The starting design is a 92-residue minibinder with no reliably predicted position on its target, the 5'-3' exoribonuclease Rnm from Gammaproteobacteria. Every structure and verdict here is a computed view of the interface, with no laboratory measurement behind it.

Target sequence: MRVGTLAITDHDTTAGIAAAREEISRSGLALNLIPGVEISTVWENHEIHIVGLNIDIAHPMMCDFLAQQTERRQQRARLIAERLDKAHIPGAWEGALRLADGGAVTRGHFARFLVECGKATTMADVFKKYLARGKTGYVPPQWCTIEQAIDVIHHSGGKAVLAHPGRYDLSAKWLKRLVAHFC

Starting binder: QRRRFEAELEADLFYGGRTYRYRFRVTPLRFGPLVIPTAEPRLISSSGSSSSDDDREPIVVTSRDDDELTYTVTAVFPDLGVIVSVTVPDDD

In silico complex, binder last:
Amino acid sequence: MRVGTLAITDHDTTAGIAAAREEISRSGLALNLIPGVEISTVWENHEIHIVGLNIDIAHPMMCDFLAQQTERRQQRARLIAERLDKAHIPGAWEGALRLADGGAVTRGHFARFLVECGKATTMADVFKKYLARGKTGYVPPQWCTIEQAIDVIHHSGGKAVLAHPGRYDLSAKWLKRLVAHFC
Amino acid sequence: QRRRFEAELEADLFYGGRTYRYRFRVTPLRFGPLVIPTAEPRLISSSGSSSSDDDREPIVVTSRDDDELTYTVTAVFPDLGVIVSVTVPDDD
Repeated sequence: MRVGTLAITDHDTTAGIAAAREEISRSGLALNLIPGVEISTVWENHEIHIVGLNIDIAHPMMCDFLAQQTERRQQRARLIAERLDKAHIPGAWEGALRLADGGAVTRGHFARFLVECGKATTMADVFKKYLARGKTGYVPPQWCTIEQAIDVIHHSGGKAVLAHPGRYDLSAKWLKRLVAHFC
Repeated sequence: QRRRFEAELEADLFYGGRTYRYRFRVTPLRFGPLVIPTAEPRLISSSGSSSSDDDREPIVVTSRDDDELTYTVTAVFPDLGVIVSVTVPDDD
């Protein structure tokens, strides 16, 4: 037991878990890998992440749910590209797709494209200028609800955890409401 | 090129009216082309030395957030129903 226990939780996907299991088996490492996912939700106009631990990644409800979230992410990514094009920054979809190199297009790929175009010198500056809430390339997410995320996690045999509650920039009253709603 | 996923950070857990300070030593785990951040959280102080000294090993959860230039390492204490986490820049 040289490495211990680790959970892999990617945003709205479990695709990396099979690859990690294969590499652990091939390398002979004594690692207890916990299958997990980080599900994006919207609650009271805030993006809230729900972590599912010890889920059945082959459960039909989980697979269908994650496919729907993946589609929502792709729709948002295309809308980001449209907003950038309307702001006289064309080619963002093709640039982000190239940078994704066969993977799903994310806001990080748009940020890298904007750095390539000379719109800012750093990824952090590009996010602040173009992709954060209130900026030209911001598209409000339309993810699932907290209740839907908890439900699919529980049906797949997992446990739900509220991810990084201190990062949501909520007042003390709103944070208490979030915790009460989650519980 | 800097060492990705190497960091040492501290975070506070507020539980039962007390503050617990944890140190996270983040290190990479390498499996061929796969590299994952992992951490070993350790309790380094608390507001009361007479509080329960439960040395239960947490589940370490890591998350890379492509939308926010950071990754988060979380220690989940399922028996206590609490978590503590640190957010680290995902760059060199």

Each step makes one swap in the current lead, the best binder so far. Only swaps that improve on it are carried forward.

What happens on changing leucine 69 to glycine?

Prediction: The swap is harmless. Strand 5 loses a hydrophobic side chain, but neither version settles on the target, so there are no contacts to compare.

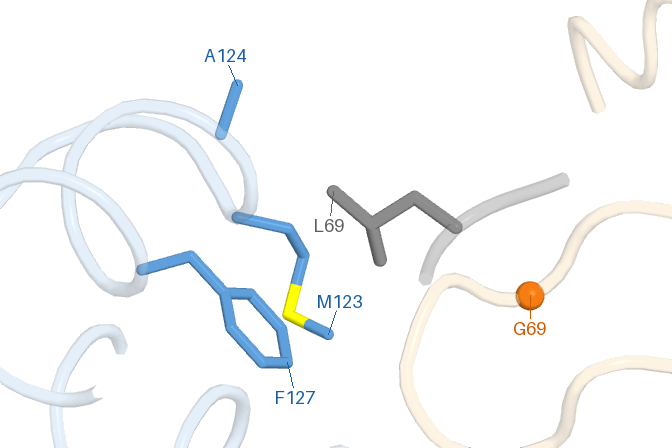
Leucine 69 to glycine, with the old side chain in gray, the new residue in orange and target Met123, Ala124 and Phe127 in blue. Here and below, any dashes link polar atoms that lie close in one sampled model; only those that persist from model to model count as bonds in the text.

How does threonine 87 to glutamine fare?

Prediction: It performs about like the start in silico. With a longer polar side chain on strand 6, the binder's placement remains uncertain.

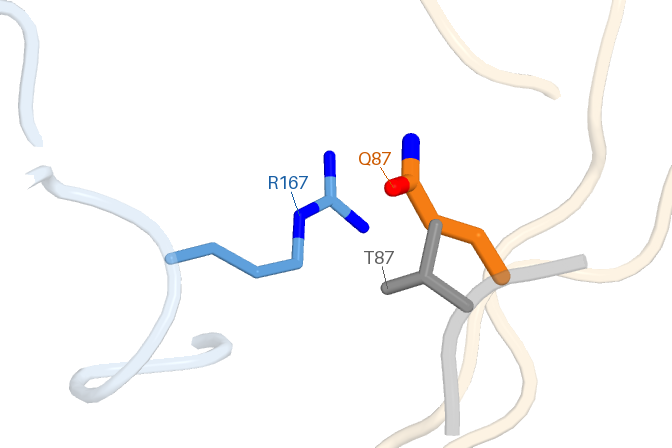
Threonine 87 to glutamine, shown with target Arg167.

What about valine 76 to phenylalanine?

Prediction: Little changes. An aromatic ring on strand 5 still leaves the binder without a definite position.

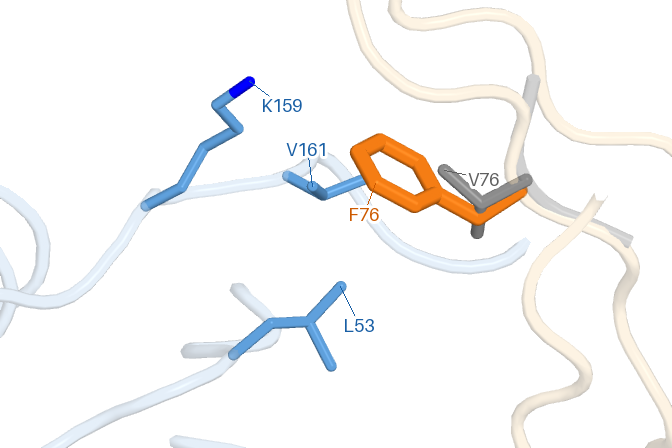
Valine 76 to phenylalanine, with target Leu53, Lys159 and Val161.

What comes of aspartate 67 to histidine?

Prediction: The variant underperforms in silico. A binder loop loses a negative charge, but there are no trustworthy contacts to explain the decline.

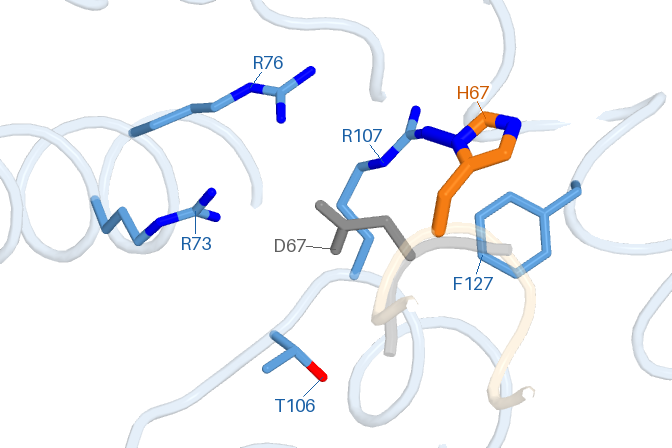
Aspartate 67 to histidine, with target Arg73, Arg76 and Arg107.

What does valine 61 to alanine do?

Prediction: The modelled interface improves greatly, and this becomes the current lead. The binder now has a defined position, with Ala61 on strand 4 resting against target Ala7. Valine's branched side chain was probably too bulky to let the two strands meet.

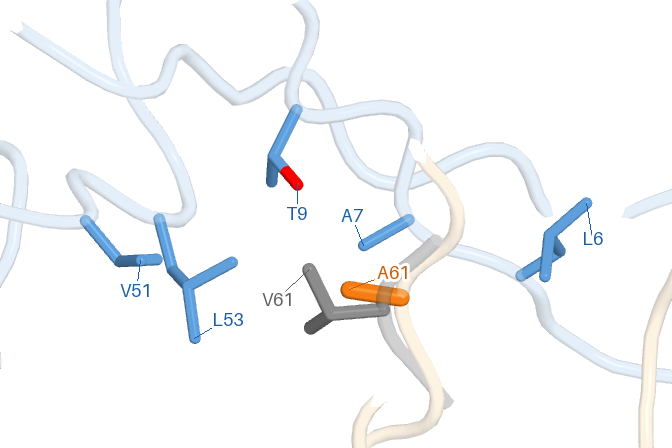
Valine 61 to alanine, with target Leu6, Ala7 and Thr9.

How does the binder take threonine 38 to isoleucine?

Prediction: The swap is very harmful. Threonine on strand 3 only grazes target Leu6, whereas isoleucine presses against target Met1, Val3 and Leu6. Added hydrophobic contact need not help: the larger group may disturb the fit of the strands nearby.

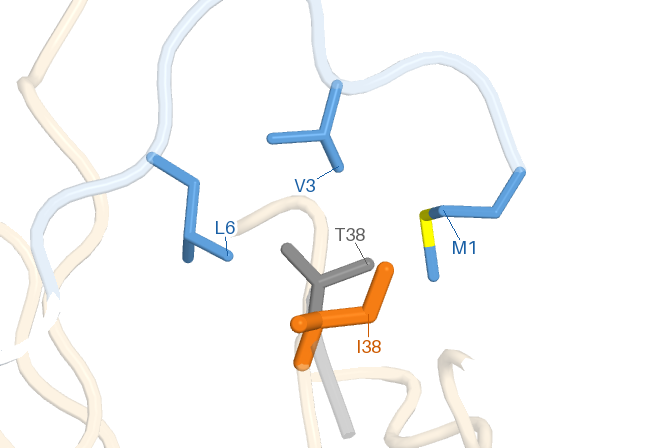
Threonine 38 to isoleucine, with target Met1, Val3 and Leu6.

What follows from serine 63 to lysine?

Prediction: The modelled interface holds level, and the lead keeps serine. Serine lightly brushes target Thr9, Asp10, His11 and Glu38. Lysine lies against the last two, making a hydrogen bond to His11 and a salt bridge with Glu38. The cost of pinning down a long, charged side chain may cancel those gains.

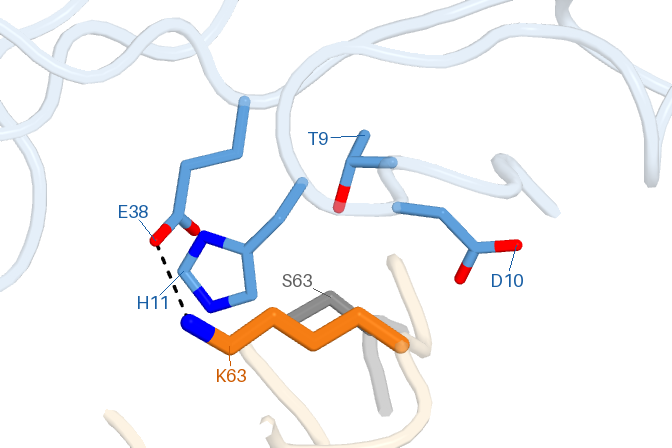
Serine 63 to lysine, with target Thr9, Asp10, His11 and Glu38.

And threonine 62 to valine?

Prediction: This step underperforms in silico. Both residues touch target Leu6 and share backbone hydrogen bonds with target Ala7 and Thr9. Elsewhere, binder Leu69 reaches target Ala124, but binder Ile36 leaves target Ile8 and binder Arg64 loses a hydrogen bond to target Asp10. Since threonine and valine have similar shapes, the hydroxyl seems to matter.

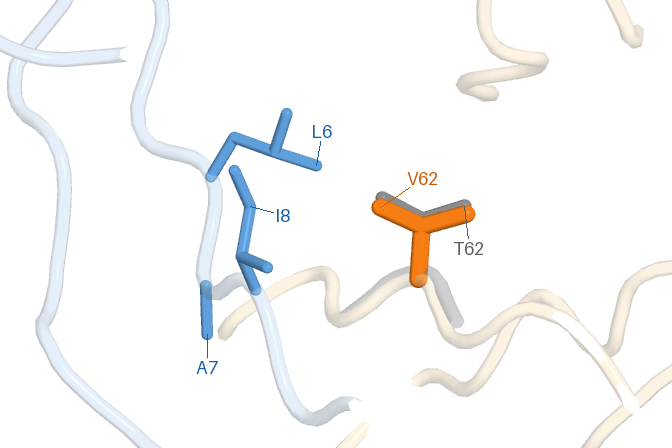
Threonine 62 to valine, with target Leu6, Ala7 and Ile8.

What is the effect of phenylalanine 31 to leucine?

Prediction: The swap is helpful and is carried forward. The ring on strand 2 lies across target Ala20, Glu23, Ile24, Leu29 and Leu31, while the new leucine meets only Glu23. Binder Thr27 and Thr38 pick up target Met1, and a salt bridge from binder Asp67 to target Arg76 replaces one from binder Asp66 to target Arg73. Less bulk against the target helix may let the rest of the binder sit more comfortably.

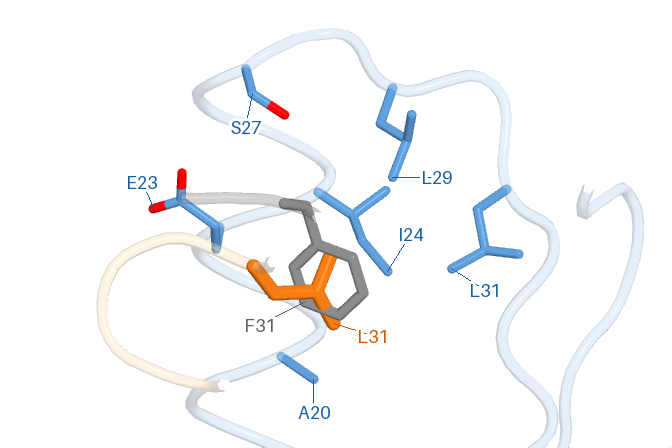
Phenylalanine 31 to leucine, with target Ala20, Glu23, Ile24, Leu29 and Leu31.

How does alanine 61 to glycine compare?

Prediction: The modelled interface deteriorates. Glycine scarcely reaches target Ala7, where alanine's methyl group rests, and binder Ile36 parts from target Ile8. Glycine also favors strands less. Alanine appears to be the size that fits, between too much side chain and none.

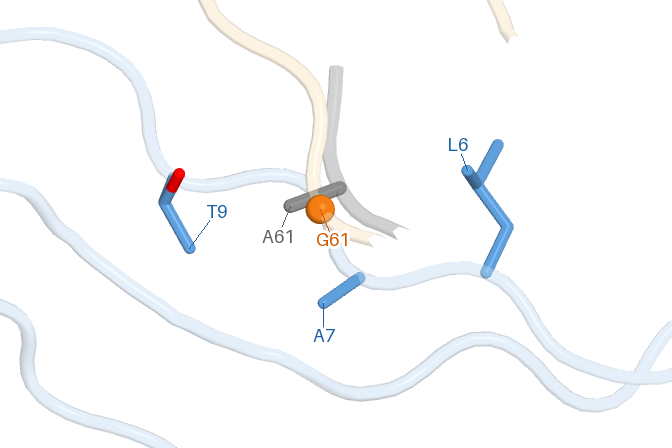
Alanine 61 to glycine, with target Leu6, Ala7 and Thr9.

What happens with threonine 62 to histidine?

Prediction: It underperforms by a wide margin in silico. Histidine keeps the backbone bonds to target Ala7 and Thr9 and the contact with Ile8, and adds a hydrogen bond to Thr9, but gives up target Leu6. Binder Glu40 also loses its salt bridge with target Arg2. Together with the valine result, this suggests a site suited to a compact, polar side chain.

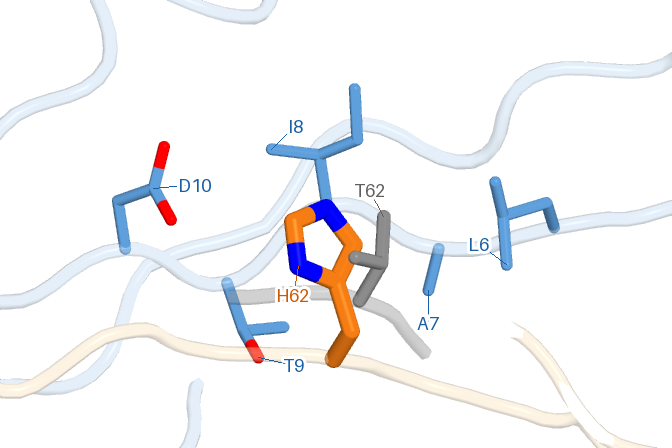
Threonine 62 to histidine, with target Leu6 through Asp10.

What does arginine 64 to glutamate bring?

Prediction: Reversing the charge is harmful. Arginine touches target Asp10 and makes hydrogen bonds involving backbone with both Asp10 and His11, while glutamate bonds only with His11. Contacts also shift elsewhere, but repulsion from the target's acidic Asp10 is a plausible cause.

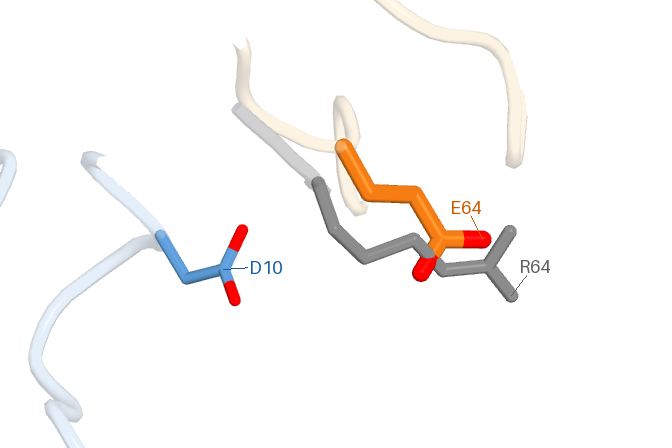
Arginine 64 to glutamate, shown with target Asp10.

How about glutamate 68 to aspartate?

Prediction: This swap is harmless, though not kept. Either acid on this binder loop forms a salt bridge with target Arg107, so side-chain length seems to matter little.

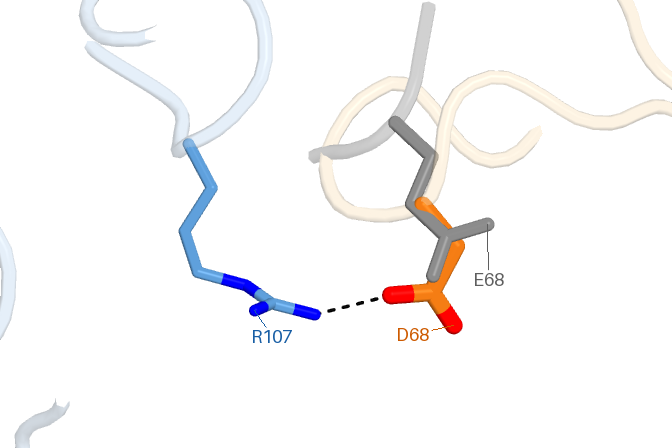
Glutamate 68 to aspartate, shown with target Arg107.

What results from isoleucine 83 to alanine?

Prediction: The variant outperforms the current lead in silico and replaces it. Isoleucine on strand 6 leans on target Ala163 and His164, whereas alanine makes backbone-to-backbone hydrogen bonds with target Leu162 and His164. Binder Gly81 also bonds to the backbone of target Leu162, and binder Ile59 and Ala61 reach target Leu53 and Thr9, respectively. Trimming the side chain apparently lets another pair of strands close up.

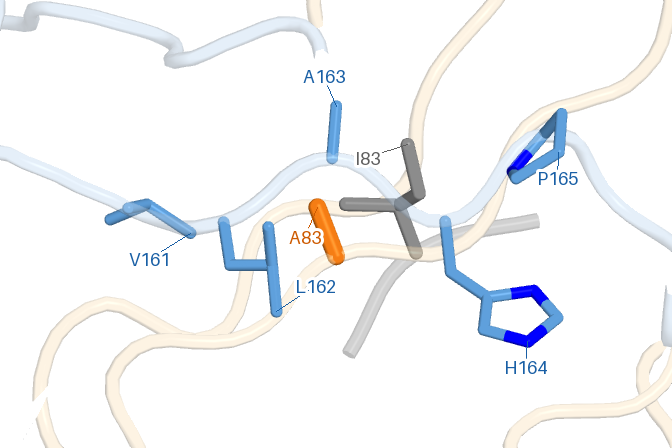
Isoleucine 83 to alanine, with target Val161 through Pro165.

How does valine 76 to tyrosine turn out?

Prediction: The modelled interface deteriorates. Valine nestles against target Leu53 and Val161, and tyrosine trades Leu53 for Val51. Binder Ile59 loses target Ile34 and Leu53, and binder Ala61 loses target Thr9, as if the ring wedged the surfaces apart. Phenylalanine may have been tolerated earlier because there was no settled interface to disturb.

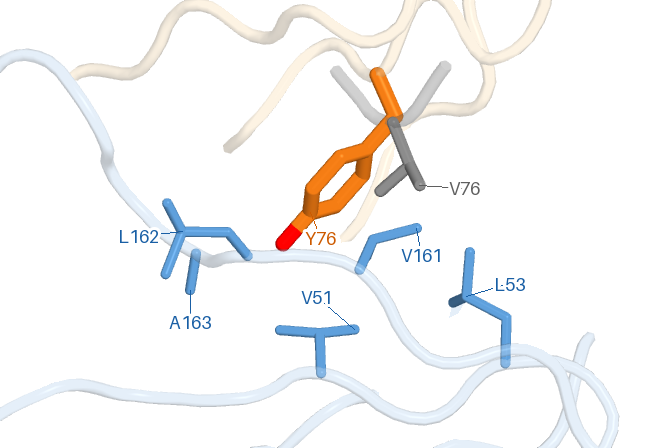
Valine 76 to tyrosine, with target Val51, Leu53 and Val161.

What of glycine 81 to leucine?

Prediction: This step is harmful. Leucine retains the backbone bond with target Leu162 and adds contact with target Phe182. However, binder Thr62 slips off target Ile8, and binder Ser63 loses its hydrogen bonding to target Thr9. Bulk on strand 6 may be displacing strand 4.

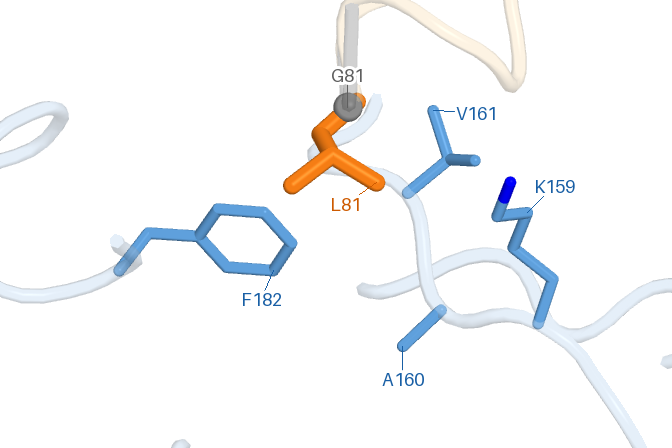
Glycine 81 to leucine, with target Lys159, Val161 and Phe182.

What does alanine 11 to glycine do?

Prediction: The design is essentially unchanged in silico, and alanine stays. Neither residue at this strand 1 position keeps up any contact with the target.

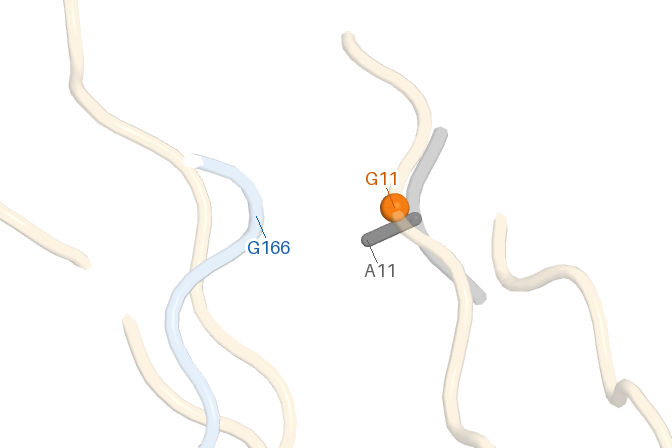
Alanine 11 to glycine, shown with target Gly166.

The best design overall carries valine 61 to alanine, phenylalanine 31 to leucine and isoleucine 83 to alanine. It far outperforms the start in silico, and its interface is predicted with confidence.

Final binder: QRRRFEAELEADLFYGGRTYRYRFRVTPLRLGPLVIPTAEPRLISSSGSSSSDDDREPIVATSRDDDELTYTVTAVFPDLGVAVSVTVPDDD

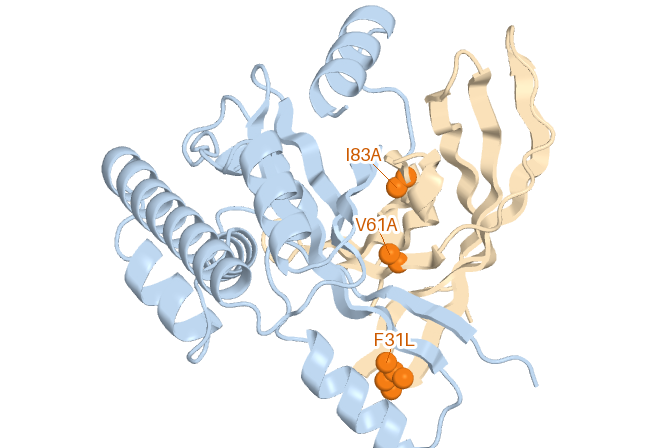
The whole final complex, with the target in pale blue, the binder in pale orange and side chains that differ from the start as orange spheres.

For this target, the predictions favor backbone pairing along two stretches: binder residues 60 to 64 with target Ala7 to His11, and binder Gly81 and Ala83 with target Leu162 and His164. Small side chains seem to permit this, with alanine preferred at binder positions 61 and 83, glycine at 81 and threonine at 62.

Around that core, the favored binder sets moderate hydrophobic side chains, Ile59 and Val76, against target Leu53, and has leucine rather than phenylalanine at its own position 31. Its charges complement the target's, with Arg64 beside target Asp10 and acids at 67 and 68 facing target Arg73 and Arg107.

The predictions argue against isoleucine at binder position 38, valine or glycine at 61, valine or histidine at 62, glutamate at 64, and extra bulk at 76, 81 or 83. Letting the backbones meet appears to matter more here than adding side-chain contact.